Mutating a minibinder against a DUF5872 domain-containing protein

The target was a DUF5872 domain-containing protein: MQIELKIILLNNRMKIYFKDYPEFKPNITPKEMFEIGIMGGSYFREIKSPKTKKTYKNHHKKFKFLNNISKEKLTKQTYDKNINFYKVEVGTSYEFWMSKNWIKEEYDPYGWIQWYCNFYQGRRTDDDLRQINRWKKSTGPKGRFRNQLQRKINEVGSNNEKIYPRLRQTLLHWGFDSRKMKVNK

The starting minibinder was: VTFSEEEQDLLDSIEFALFALSREEFKEFIEKYGDEFDRLLSGEDKENFEEIARKILAFLMSFLEQ

Predicted structure:
Amino acid sequence: MQIELKIILLNNRMKIYFKDYPEFKPNITPKEMFEIGIMGGSYFREIKSPKTKKTYKNHHKKFKFLNNISKEKLTKQTYDKNINFYKVEVGTSYEFWMSKNWIKEEYDPYGWIQWYCNFYQGRRTDDDLRQINRWKKSTGPKGRFRNQLQRKINEVGSNNEKIYPRLRQTLLHWGFDSRKMKVNK
Amino acid sequence: VTFSEEEQDLLDSIEFALFALSREEFKEFIEKYGDEFDRLLSGEDKENFEEIARKILAFLMSFLEQ
């Protein structure tokens, strides 16, 4: 059987391809996301669910592709925006997200990025379509925040990565490296 | 509670915009709109849904333009 995940080398660039979900097109791997800096270095910190009272820790150890990444990029107890690639503070408030059912603890108690880590390494669940649709609406080719950044890039006439850092960091947290965007005029 | 496609799109936009906030901005959102947002999610303000949701979204989007 073919591997559900492929990394295809094309013109010396790696592309992420999921045979069973070809519409899901992130352009940065989970390893690369943590390497360049996301979630203030604190994404996989020890957390306690206000809903179920369960404590979650060491979930980053489930992913061998994270083994060589510094703990200050994975499990930092306090969010540090200087860890983030764009040096902005975005994507906080785990407890609120738990209370609004945006996080399904039975699948991925840390949220969408943890889902992407599991999906990337081959896990398939009945939650996958929901998580892919959330990506499509926010970050996919017709996603709200991707289109907003694309409009700003087109308006300026260049993809200057120092402009609109909040949008760029947010897109990174959804598996999209905006440095690869082009002006579409 | 059942939301129309248009209502769900507004809720999704709000959810994603909340993801883009700093801790301080999120506290400001909770203080100003937390109860109103809870009512939108519960379906209690259906007759005013679009007006309230667009007001909340405009507030959130003001932070993203930095």

All structures and binding outcomes here were predicted by computation, and none came from an experiment.

The first design was F29Y+F63S. Binder F29 only grazed target F96, as binder F63 did target R166. With both mutations introduced, predicted binding held about steady, and the starting sequence remained the running best. Y29 found no lasting contact, while S63 hydrogen-bonded to R166 through backbone. Probably neither phenylalanine had contributed much.

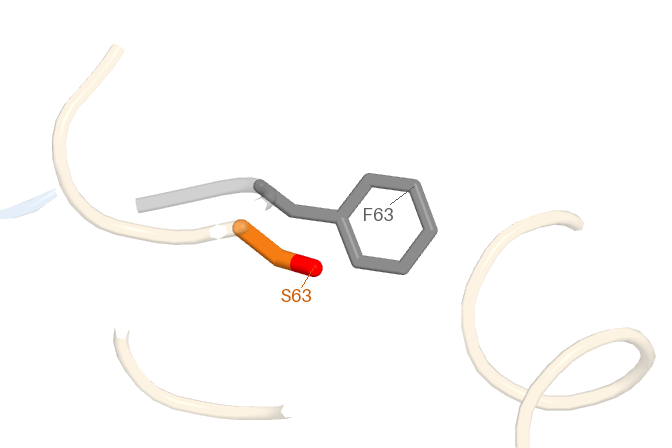
F63S, with the old side chain gray and the new one orange; target residues, blue in close-ups, are too distant to appear here. Each close-up shows one of several predicted models, with close polar atoms joined by dashes; the text follows the consensus of the predictions, so the two can differ.

Next came F19A+E65L. Binder F19, in helix 1, lay against target W97 and W174 and shared a backbone hydrogen bond with G91, while E65 in helix 3 had no stable partner. The target was predicted to be held more tightly, so this became the running best. A19 kept G91 and W97, and L65 settled against target Q148 and Y164. Either the added hydrophobic contact or reduced crowding at 19 could have been responsible.

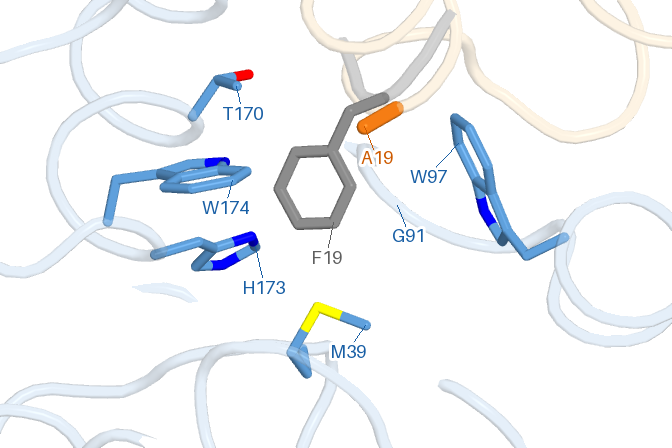
F19A among target M39, G91, W97, T170, H173 and W174.

In D9T+A19V+R23H, binder D9 had brushed target K137, A19 had contacted G91 and W97, and R23 had made backbone hydrogen bonds to E89 and T92 plus a salt bridge with E89. The variant was predicted to be less able to bind and was dropped. T9 and V19 kept similar contacts, but H23 retained only T92, and binder E15 came off target W97. Losing the charge pair plausibly contributed.

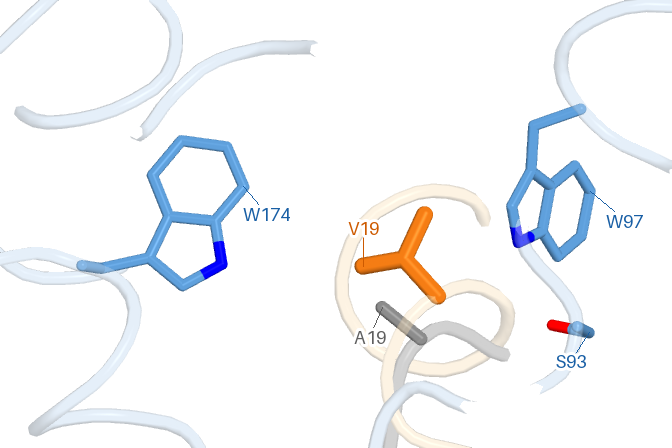
A19V beside target S93, W97 and W174.

D12E+L18G+A20T changed helix 1, where D12 paired with target K137, L18 rested on F96 and W102, and A20 sat against T170 with a backbone hydrogen bond to R166. Computed affinity decreased relative to the running best. E12 kept the salt bridge and T20 added target V90, but G18 gave up the leucine's packing, and binder L21 lost its backbone bond to target G91. Glycine removes hydrophobic surface and destabilizes helices, making it a reasonable suspect.

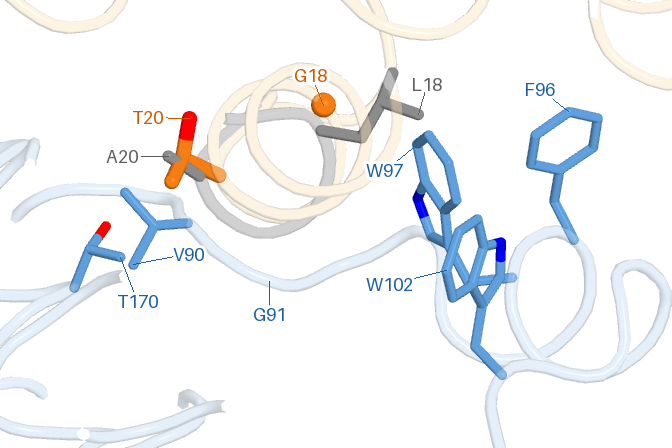
A20T and L18G with target V90, G91, F96, W97, W102 and T170.

A20L changed only that alanine against target T170. Here the mutation sharply lowered predicted binding. L20 reached target F145 as well as T170, but the backbone bond to R166 disappeared, and binder F16 lost target T170 and W174. The site seemed too tight to take leucine without displacing its neighbors.

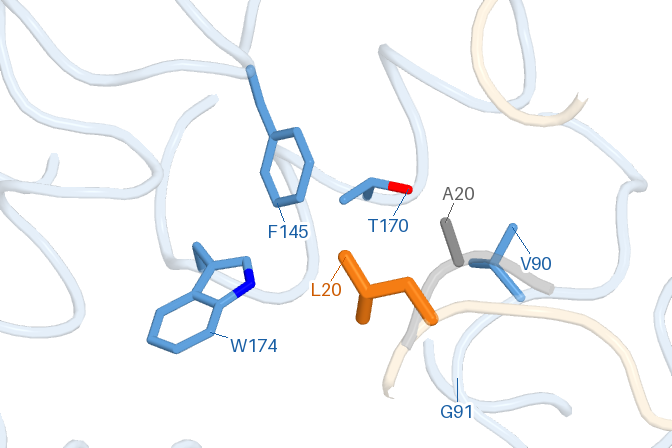
A20L among target V90, G91, F145, T170 and W174.

Before F16Y+D38E+F63M, binder F16 nestled among target S138, F145, T170 and W174, D38 formed a salt bridge with K100, and F63 had a backbone bond to R166. For this combination, modelled binding got worse. M63 kept its bond, but Y16 traded T170 and W174 for target W102, R134 and K137, and E38 lost K100 despite its unchanged charge. An extra hydroxyl or methylene may have been enough to spoil the geometry.

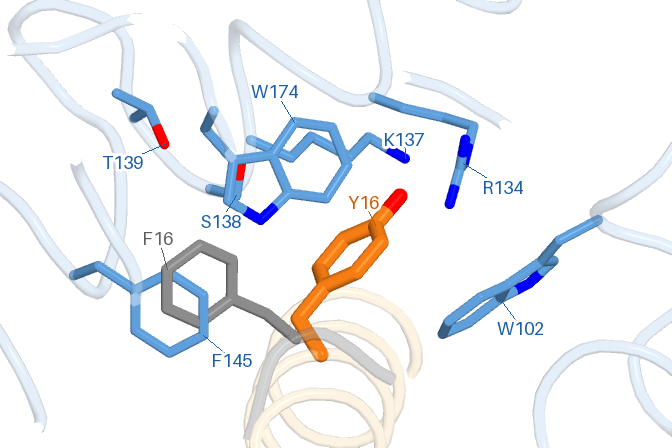
F16Y with target residues including W102, R134, K137, S138, F145 and W174.

Q8M+L18F+L65Q replaced binder Q8, which skimmed target K137, along with the leucine on target F96 and W102 and the one on Q148 and Y164. Introducing them gave looser predicted binding. M8 had no steady partner, F18 exchanged W102 for target W97, and Q65 kept only Y164. Binder A19, A20 and L21 also lost contacts, suggesting that the larger ring disturbed that stretch, though the polar residue at 65 could also have hurt.

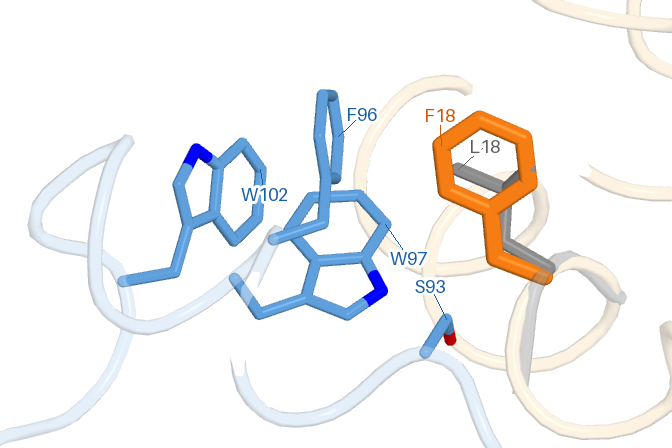
L18F beside target S93, F96, W97 and W102.

L21F+D38V altered a binder loop residue backbone-bonded to target G91 and the helix 2 aspartate paired with K100. With these adopted, the target was expected to be held far more weakly. The backbone bond of F21 moved to target T92, V38 made no lasting contact, and binder E15 lost its salt bridge to target R134. A shifted loop and the missing charge pairs may both have mattered.

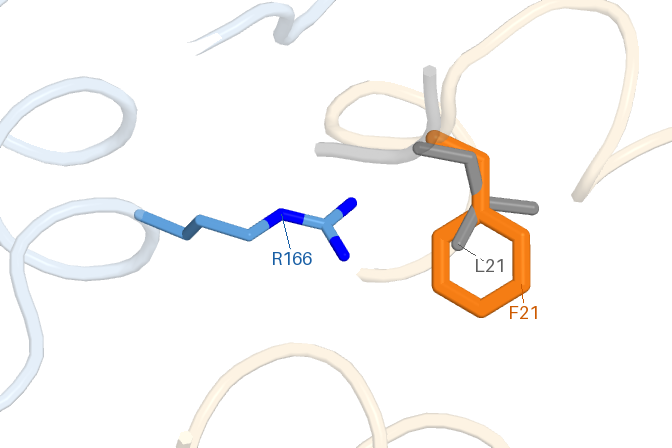
L21F near target R166.

I30F replaced a helix 2 isoleucine that leaned on target F96. The variant was predicted to be about as able to bind, and was not kept. F30 had no consistent target contact, while contacts around binder F16 and L18 rearranged. Packing from position 30 therefore appeared dispensable.

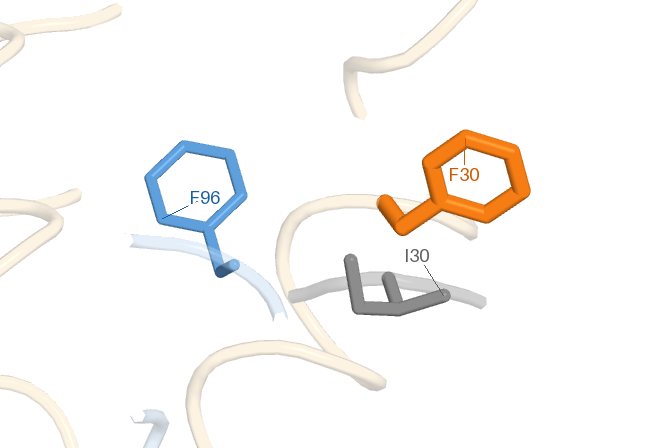
I30F near target F96.

In S13I+A20Y+D38W, binder S13 had hydrogen-bonded to target R144 and touched F145, A20 had contacted T170 and R166, and D38 had paired with K100. Computed affinity fell far below the running best. I13 lay on R144, and W38 lost K100. Y20 spread across target V90, F145, T170, H173 and W174 but gave up the backbone bond to R166. As with leucine, bulk at 20 probably cost more than its new contacts repaid, although it was not isolated here.

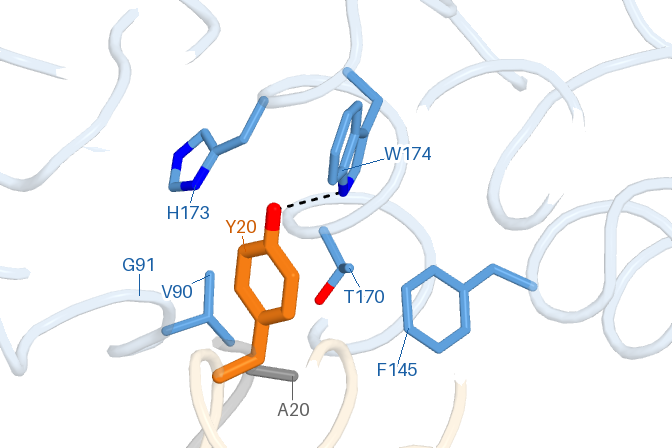
A20Y among target V90, G91, F145, T170, H173 and W174.

S22A+R23P+K55R followed. Binder S22, in the loop, touched target E89, R23 engaged E89 and T92 from the start of helix 2, and K55 had no regular partner. Here the mutations lowered predicted binding. A22 scarcely reached E89, P23 rested on it without the arginine's hydrogen bonds or salt bridge, and R55 remained unengaged. Binder L21 also lost its bond to target G91, so weaker polar anchoring to this target loop was a likely cause.

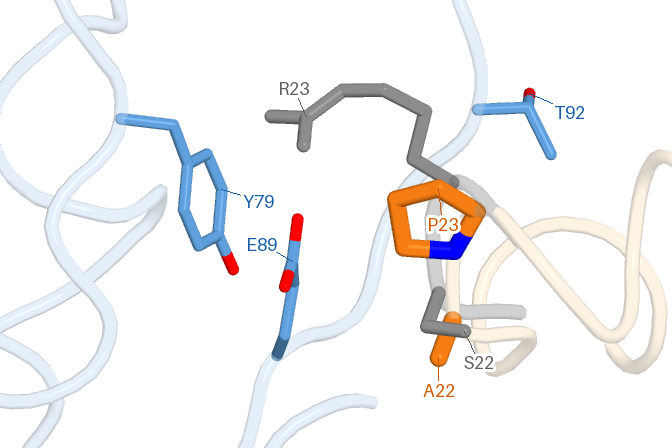
R23P and S22A with target Y79, E89 and T92.

F26L changed a helix 2 residue lying against target S93 and F96. This time modelled binding got better, and F26L joined F19A+E65L in the running best. L26 kept the same partners while helix 1 contacts shifted: binder D9, L11 and F16 gained target K137, W102 and L167, respectively, whereas D12 lost its salt bridge and E15 and L18 left W102. The smaller side chain may have let the binder reseat, but the contacts did not clearly explain the gain.

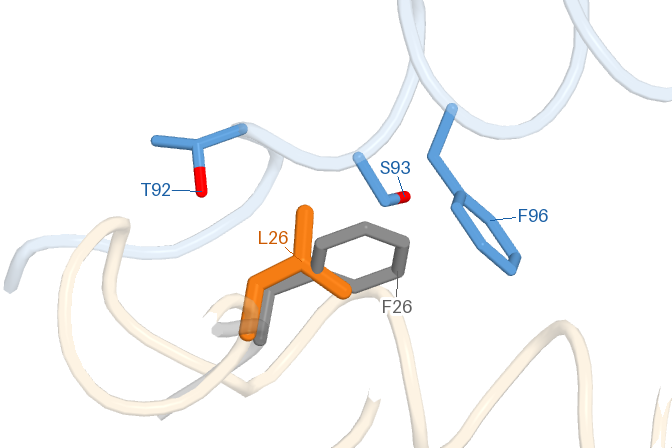
F26L beside target T92, S93 and F96.

A20S replaced the binder alanine whose backbone still bonded to target R166. With serine introduced, predicted binding stayed roughly steady, so alanine was retained. S20 preserved that bond and added a hydrogen bond to target T170. Serine was apparently small enough to fit, with its new bond perhaps only repaying the cost of shedding water.

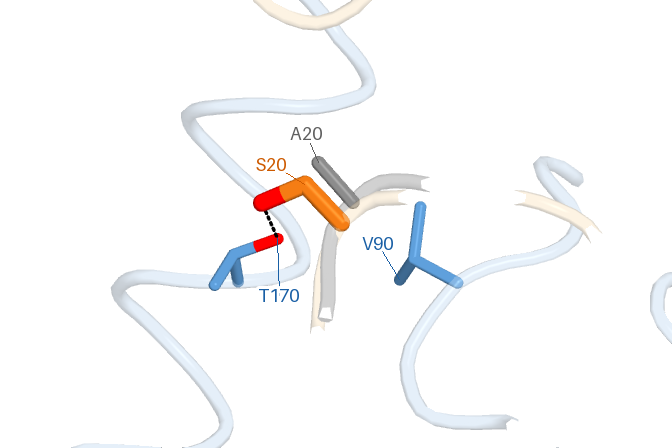
A20S beside target V90 and T170.

L65Y swapped the helix 3 leucine resting on target Q148 and Y164. The target was expected to be held about equally tightly, and leucine stayed. Y65 hydrogen-bonded to Q148 and lay against Y164, while binder Q66 gained a backbone bond to target R166. This patch seemed to accept either an aliphatic or an aromatic surface.

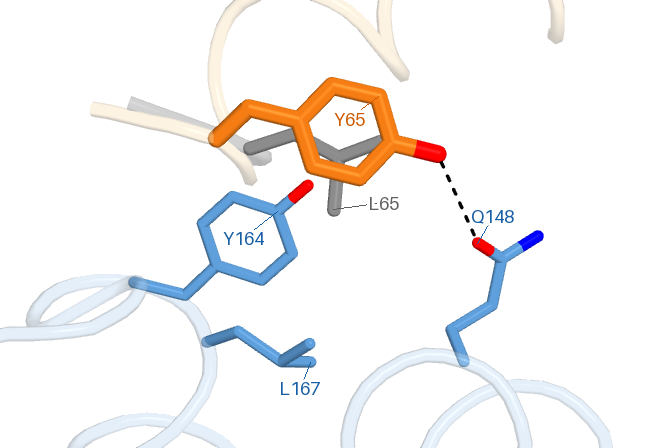
L65Y with target Q148, Y164 and L167.

Before S13L+A19M+L41E, binder S13 hydrogen-bonded to target R144 and touched F145, A19 had only its backbone bond to G91, and L41 in helix 2 lay on K100 and W102. The variant was predicted to be better able to bind and became the running best. L13 packed along R144, M19 reached target W97 and W102, and E41 formed a salt bridge with K100. Binder D12 also regained its pairing with target K137. Flexible methionine plausibly suited the tryptophans, and glutamate the lysine, but no single mutation could be credited.

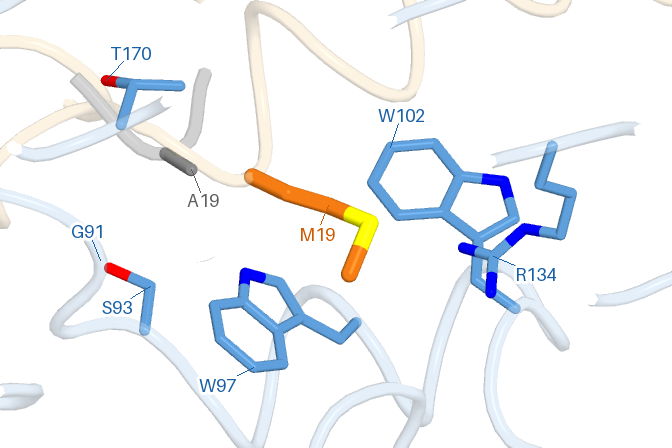
A19M among target G91, S93, W97, W102, R134 and T170.

The best design overall was S13L+A19M+F26L+L41E+E65L, predicted to bind far better than the start and with a confidently modelled interface: VTFSEEEQDLLDLIEFALMALSREELKEFIEKYGDEFDRLESGEDKENFEEIARKILAFLMSFLLQ

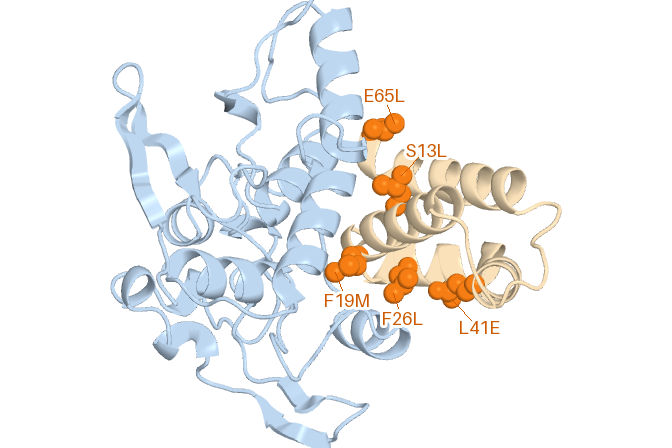
The final complex, with the target pale blue, the binder pale orange and side chains that differ from the start as orange spheres.

Overall, the predictions favored a hydrophobic center on binder helix 1: phenylalanine at 16 against target F145 and W174, leucine at 18 on F96 and W102, and methionine at 19 on W97 and W102, with leucine at 13 along R144. The clearest evidence, from single mutations, favored a small residue at binder position 20, alanine or serine, beside target T170, and leucine over phenylalanine at 26 against target F96. On helix 3, binder M61 and L64, never varied, covered target F145, while leucine or tyrosine at 65 suited Q148 and Y164.

Around that center, the favored design met the target's positive residues with acids: binder D9 and D12 at K137, E15 at R134, E25 at R166, and D38 and E41 at K100. Binder R23 anchored the target loop at T92 through a backbone bond. The predictions argued most directly against bulk at binder position 20. Tyrosine at 16, glycine or phenylalanine at 18, and replacements of R23 or D38 also looked worth avoiding, though each was tried only alongside other mutations.